The target is a beta/gamma crystallin 'Greek key' domain-containing protein from Clupeocephala.

Target sequence: MSATDMNRGRIVFYEERNFQGRSWDCSGDCADMSSYMNRCHSCRVERGCFMVYDRTNYMGNQYFMRRGEYHRGSYRIRIYERENFGGQMYELMDDCDNIMDRYRMNSFMSCNVMDGHWLMYEQPMYRGRQMYMRPGEYRNFTNMGSSGGMRFMSMRRIMDSYY

Starting minibinder: MSKQKLIISQPPINSDDIFDIPAEDIEEFLAALVYLARQGYNIVEILDENGNKIEELDGDEFKKMLKKLIEKAIEKHPEIKEELEELKKAVQ

Predicted structure:
């Protein structure tokens, strides 16, 4: 992660959710936060505004943060070859642009969303019909929608950004 | 014309069961819905727990429903009212 200070700000990053664990207080720009902490799951902008980047050197997704409190959700999903959590299983914590290519799966028929909020897509590369999935158990996809079920070929995280 | 349809399943989006969720989890859930509402879907289908379609909304109707859902969440969780009011403003 990296951040730019847009107007003489102060931001505090926390390793754990709900402003817990080790913290690092930042005023000014930071190109590489990995020197100060291994992970960030919450932060508080106490003064000013920041642009926060999910990669070093101001790269990756951009999150404009005004004064307030911010939570980075954890993301964890288990995908299963067969219904009711049967067959081959893979666990993901990040986006997947082609499920069948990445995970030698003949089918993907159930999943357990353990953490985070996800968008599931019928086609690779985040195309086609989309299904939102919150944390919970999804034991089959054959009864979903008006067209006799859905099949998913890609998925991505819904990252917390609402400015 | 890409596919601008969103499917939402696994209530609690259309039931009082949403308010059995802890305050911290309901805020994350509503934030995800606000994000989705801002993506400009033409059609939002809501399914029940058995996969049957129970409602079909356009983007404006989805935003209206989401504002009402946030208002109910404020009533149930006054301790996070300020956070939820910000989410309600962001629906626009």

Every structure and binding effect described here is a computer prediction, not a measurement.

Problem: What happens when the starting binder's alanine 31, in helix 2, changes to leucine?

Solution: Predicted binding is essentially unchanged. Ala31 only grazes target Asp160, and the larger leucine finds no lasting partner. The starting design remains the parent.

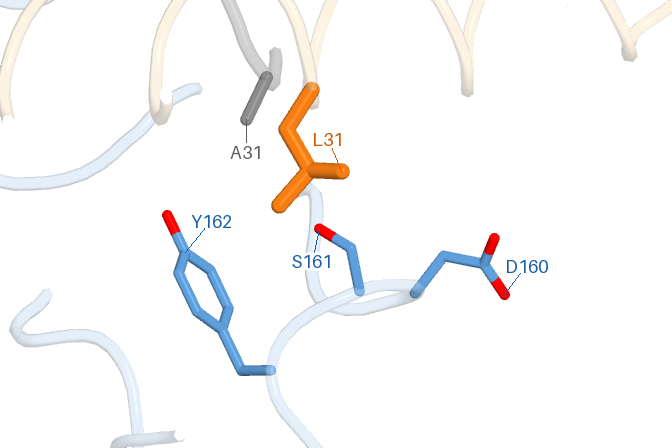
Alanine 31 to leucine near target Asp160, Ser161 and Tyr162, with the old side chain gray, the new one orange and target residues blue. Only one of the repeated predictions is pictured each time, with dashes for its possible hydrogen bonds; the text counts only contacts that most of the models share.

Problem: How does the binder respond to proline 12 to tryptophan, in the loop after strand 1?

Solution: There is no clear predicted change. Both residues rest against target Arg134, so the broad aromatic ring seems to add little. Pro12 stays.

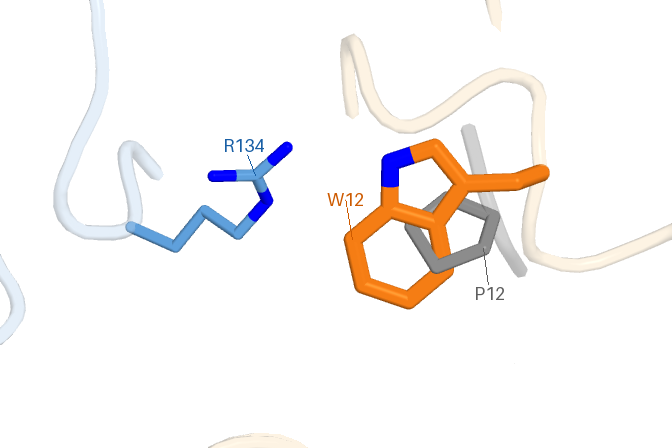
Proline 12 to tryptophan beside target Arg134, with the old binder overlaid on the new pose.

Problem: What follows from glutamate 24 to serine in helix 2, with glutamate 45 to isoleucine in strand 2?

Solution: The prediction stays level. Position 24 has no stable contact either way, and position 45 gives up only a faint touch on target Gly145 and Ser146. The binder shifts, and its loop at 50 to 52 gains hydrogen bonds to target Asn143 and Gly145, without net benefit. Neither substitution is kept.

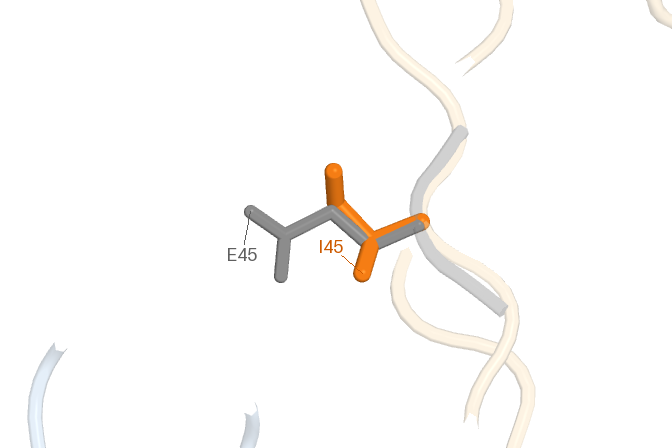
Glutamate 45 to isoleucine, with the old binder overlaid on the new pose and no target residue near enough to draw.

Problem: Within strand 1, what does isoleucine 7 to proline do?

Solution: It brings a predicted gain. Ile7 pairs its backbone with target Gln130 and Tyr132 and packs against target Met131 and Met150. Proline, lacking an amide hydrogen, keeps only the Tyr132 bond and Met131 packing. However, binder Leu6 now reaches target Met131 and Tyr132, binder Glu45 hydrogen-bonds to target Ser146, and binder Lys5 no longer crowds the like-charged target Arg129. The rigid ring may seat the strand more favorably. This variant becomes the parent.

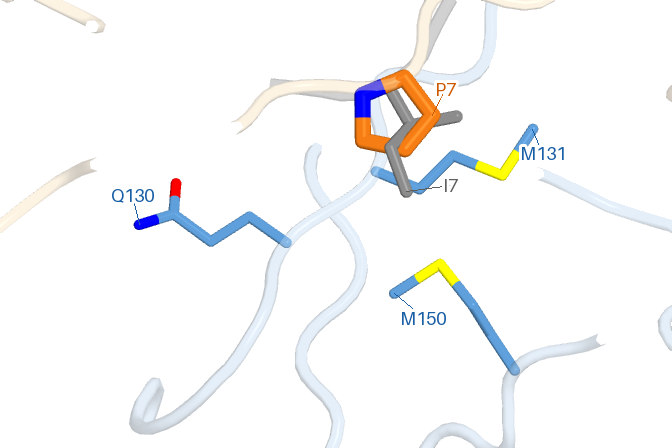
Isoleucine 7 to proline beside target Gln130, Met131 and Met150.

Problem: What comes of lysine 3 to alanine near the N-terminus, with glutamate 86 to aspartate in helix 4?

Solution: The predicted loss is large, and no reliable bound arrangement emerges. In the parent, these residues merely brush target Gln130 and Arg66, respectively, so the contacts do not explain the drop. The parent stands.

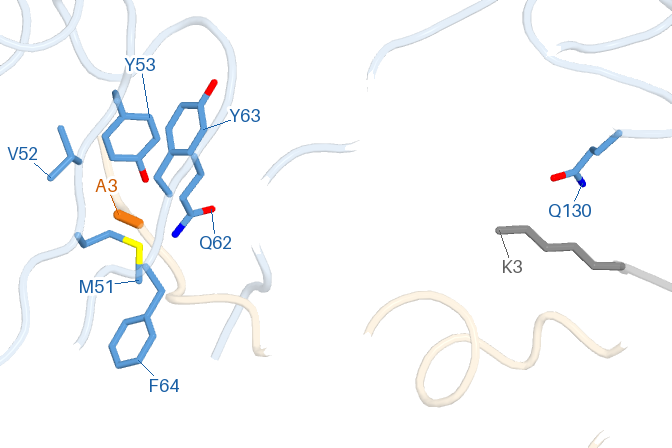
Lysine 3 to alanine, overlaid on the parent's pose, with target residues including Tyr53, Phe64 and Gln130.

Problem: In helix 2, how do leucine 33 to glutamate and leucine 36 to aspartate fare?

Solution: They give a large predicted loss, leaving the binder's placement uncertain. Both leucines pack against target Tyr132, and Leu36 also meets target Leu119 and Ile158. Burying carboxylates on this hydrophobic patch is probably costly, though their separate effects are unknown. The leucines stay.

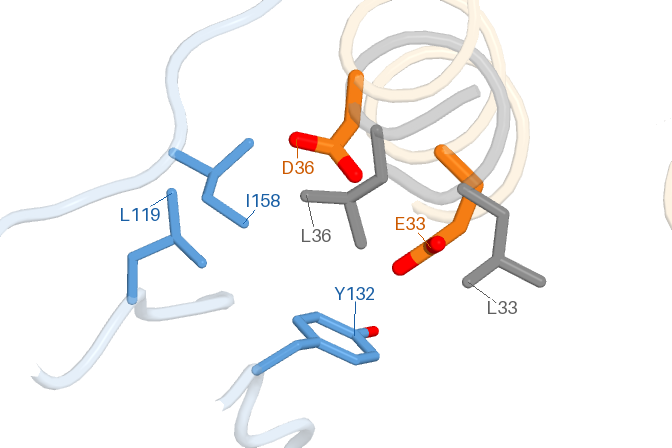
Leucine 33 to glutamate and leucine 36 to aspartate, overlaid on the parent's pose, by target Leu119, Tyr132 and Ile158.

Problem: What about lysine 3 to glutamate together with proline 7 to arginine?

Solution: A predicted loss follows, with no dependable pose. Pro7 sits against target Met131, where a long, charged arginine may fit poorly. The charge reversal at position 3, near target Gln130, could also contribute. Both are dropped.

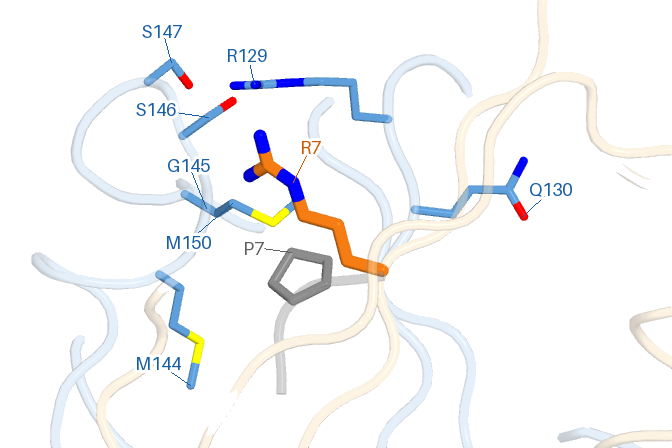
Proline 7 to arginine among target residues including Arg129, Gln130, Met144 and Met150.

Problem: Back in helix 2, what is the effect of alanine 32 to asparagine with leucine 33 to isoleucine?

Solution: The pair causes a large predicted loss, and the complex cannot be modelled with confidence. Ala32 lies against target His117 and Tyr132, and Leu33 against that same tyrosine. Asparagine may be too big or polar here, while beta-branched isoleucine may suit the helix less well. The parent is retained.

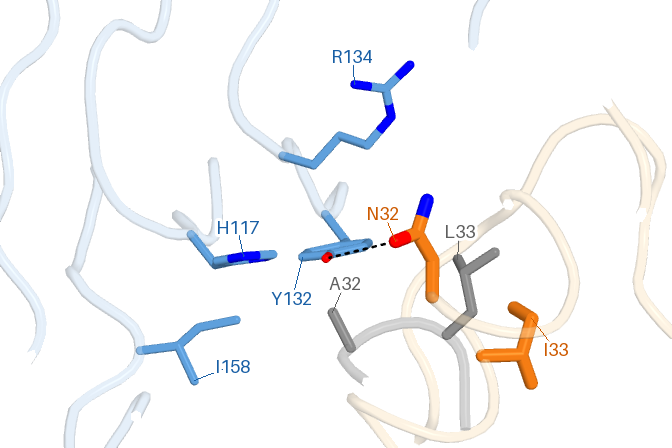
Alanine 32 to asparagine and leucine 33 to isoleucine near target His117, Tyr132, Arg134 and Ile158.

Problem: What does leucine 6 to isoleucine do in strand 1?

Solution: The result is a predicted gain. Both side chains pack against target Gln130, Met131 and Tyr132, but beta-branching favors strands and may steady this one. Elsewhere, binder Glu45, Leu47 and Asn50 gain contacts with target Ser146, Met144 and Asn143, respectively, while binder Leu36 leaves target Leu119. Ile6 joins Pro7 in the new parent.

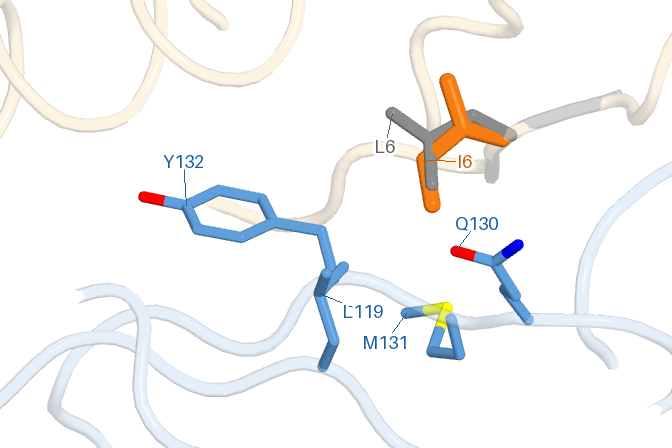
Leucine 6 to isoleucine beside target Leu119, Gln130, Met131 and Tyr132.

Problem: On this parent, what happens with alanine 31 to isoleucine?

Solution: Predicted binding holds about steady. Ala31 skims target Tyr162, and isoleucine, like leucine earlier, makes no persistent contact. Hydrophobic bulk alone appears to offer nothing here, and the parent is unchanged.

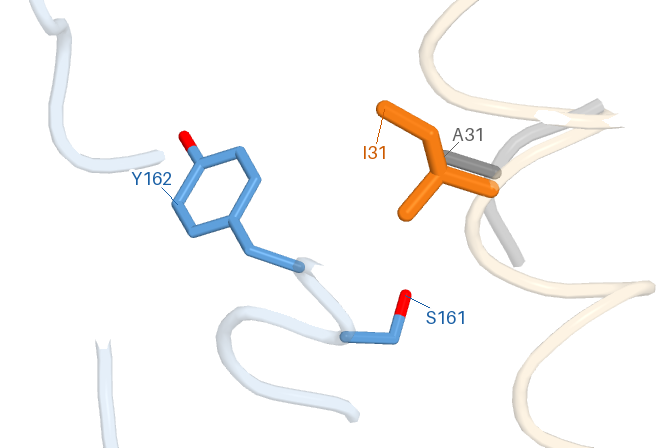
Alanine 31 to isoleucine near target Ser161 and Tyr162.

Problem: How does helix 2 respond to glutamate 27 to leucine with alanine 31 to serine?

Solution: Together they yield a predicted gain. Glu27 has no regular partner, whereas Leu27 packs against target Tyr163. Ser31 meets that tyrosine too and hydrogen-bonds to the backbone of target Tyr162. Binder Arg38 also engages target Tyr162, and binder Tyr35 bonds to target Arg156. The helix seems to secure the target's aromatic tail, although the credit cannot be divided. Both substitutions are carried forward.

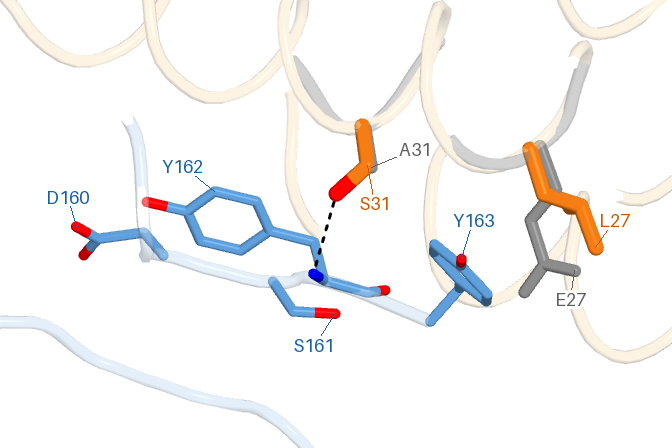
Glutamate 27 to leucine and alanine 31 to serine by target Asp160, Ser161, Tyr162 and Tyr163, with the old binder overlaid on the new pose.

Problem: What results from leucine 27 to isoleucine, with neighboring glutamate 28 to tyrosine?

Solution: This variant shows a large predicted loss. Position 27 trades target Tyr163 for target Arg66, while Tyr28 packs against target Gly116, His117 and Tyr163, the last two of which Glu28 only grazes. The binder shifts, losing the hydrogen bonds from its Ser31 and Tyr35. The new packing apparently cannot repay the disturbed grip on the tail, and the parent stands.

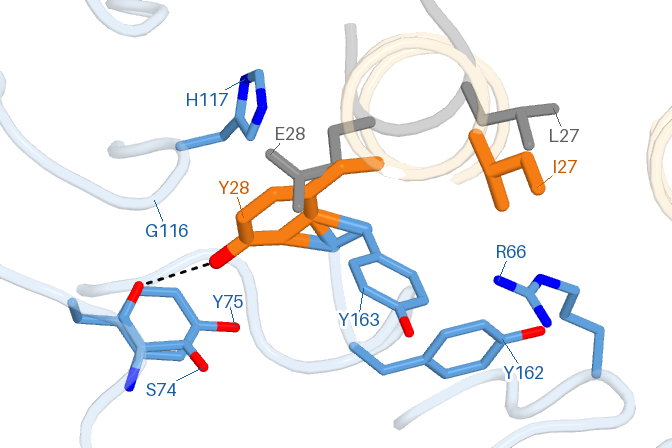
Leucine 27 to isoleucine and glutamate 28 to tyrosine among target residues including Arg66, His117 and Tyr163.

Problem: In strand 2, what does glutamate 45 to arginine do?

Solution: It produces a large predicted loss, with no trustworthy pose. Glu45 now hydrogen-bonds to both the side chain and backbone of target Ser146, and arginine cannot accept such bonds. Isoleucine was tolerated in an earlier variant, before these bonds formed, so their loss or the added positive charge may be responsible. Glu45 stays.

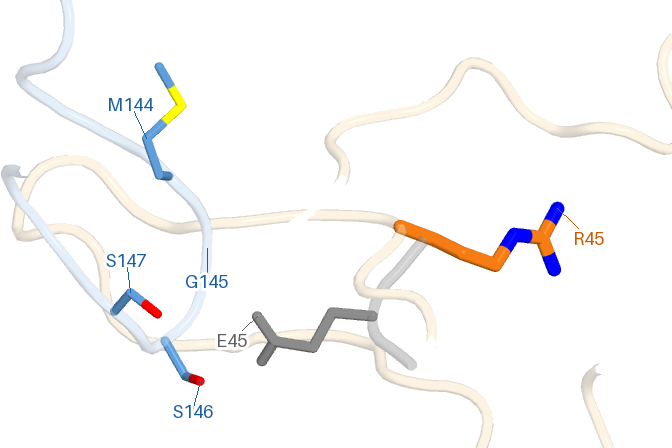
Glutamate 45 to arginine, overlaid on the parent's pose, beside target Met144, Gly145, Ser146 and Ser147.

Problem: What follows from leucine 27 to glutamine, with glutamate 83 to aspartate in helix 4?

Solution: The outcome is a predicted loss. Both parent residues pack against target Tyr163, but polar Gln27 lets go and shorter Asp83 hardly reaches it. Binder Ser31 and Leu87 also lose hold of the tail, suggesting that these contacts support one another. Neither substitution is adopted.

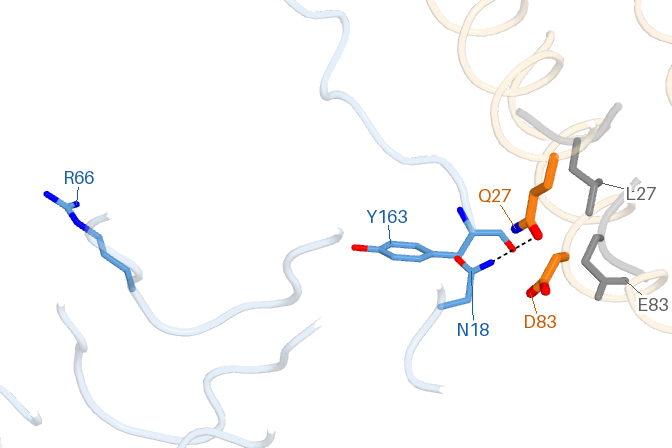
Leucine 27 to glutamine and glutamate 83 to aspartate near target Asn18, Arg66 and Tyr163.

Problem: How does the binder fare with isoleucine 8 to glycine in strand 1 and glutamate 28 to lysine in helix 2?

Solution: It takes a predicted loss. Gly8 gives up isoleucine's packing against target Tyr132, while Lys28, like glutamate, only brushes target His117 and Tyr163. The pose moves, and binder Ile6 leaves target Gln130 and Met131. Flexible glycine may loosen the strand, though it is not tested alone. The parent is kept.

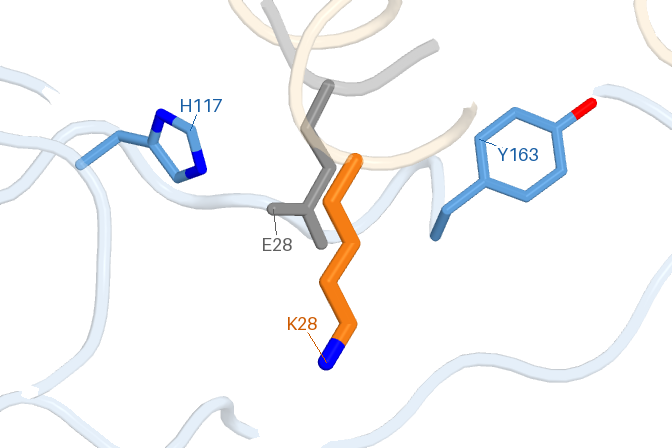
Glutamate 28 to lysine near target His117 and Tyr163.

Problem: What comes of isoleucine 21 to glutamate, in the loop before helix 2, with phenylalanine 29 to glutamine in that helix?

Solution: A predicted gain results. Position 21 has no steady target contact in either form. Gln29 preserves phenylalanine's packing against target His117 and adds a hydrogen bond to target Tyr132. That bond is a plausible cause, but an indirect effect of Glu21 cannot be excluded. Both substitutions are kept.

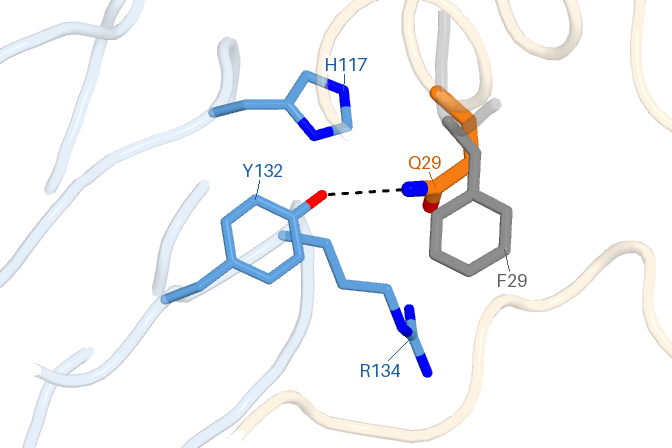
Phenylalanine 29 to glutamine beside target His117, Tyr132 and Arg134.

This variant is the best overall, with a large predicted gain over the start and a confidently modelled interface. It carries Ile6, Pro7, Glu21, Leu27, Gln29 and Ser31.

Final minibinder: MSKQKIPISQPPINSDDIFDEPAEDILEQLSALVYLARQGYNIVEILDENGNKIEELDGDEFKKMLKKLIEKAIEKHPEIKEELEELKKAVQ

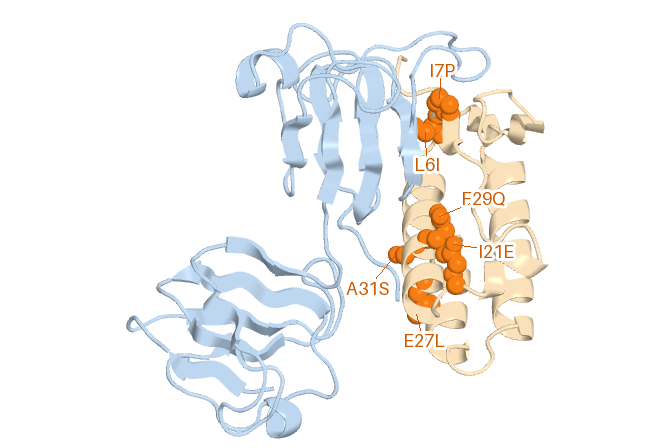
The final complex, with the target pale blue, the binder pale orange and side chains that differ from the start as orange spheres.

What, then, does this target want? The predictions favor a binder that surrounds target Tyr132, with Ile6, Pro7 and Ile8 along the target's strand, small Ala32 and hydrophobic Leu33 and Leu36 on the helix, and a hydrogen-bonding side chain such as Gln29 nearby. At target Tyr162 and Tyr163, they favor Leu27 paired with small, polar Ser31, supported by Glu83 and Leu87. At target Ser146, they favor an acceptor such as Glu45.

The predictions argue against arginine at binder position 45 and, from paired substitutions, against acids at 33 and 36, arginine at 7, glycine at 8, asparagine at 32 with isoleucine at 33, and changes that disturb the grip on the target's tail. Extra hydrophobic bulk at binder position 12 or 31 brings no predicted benefit.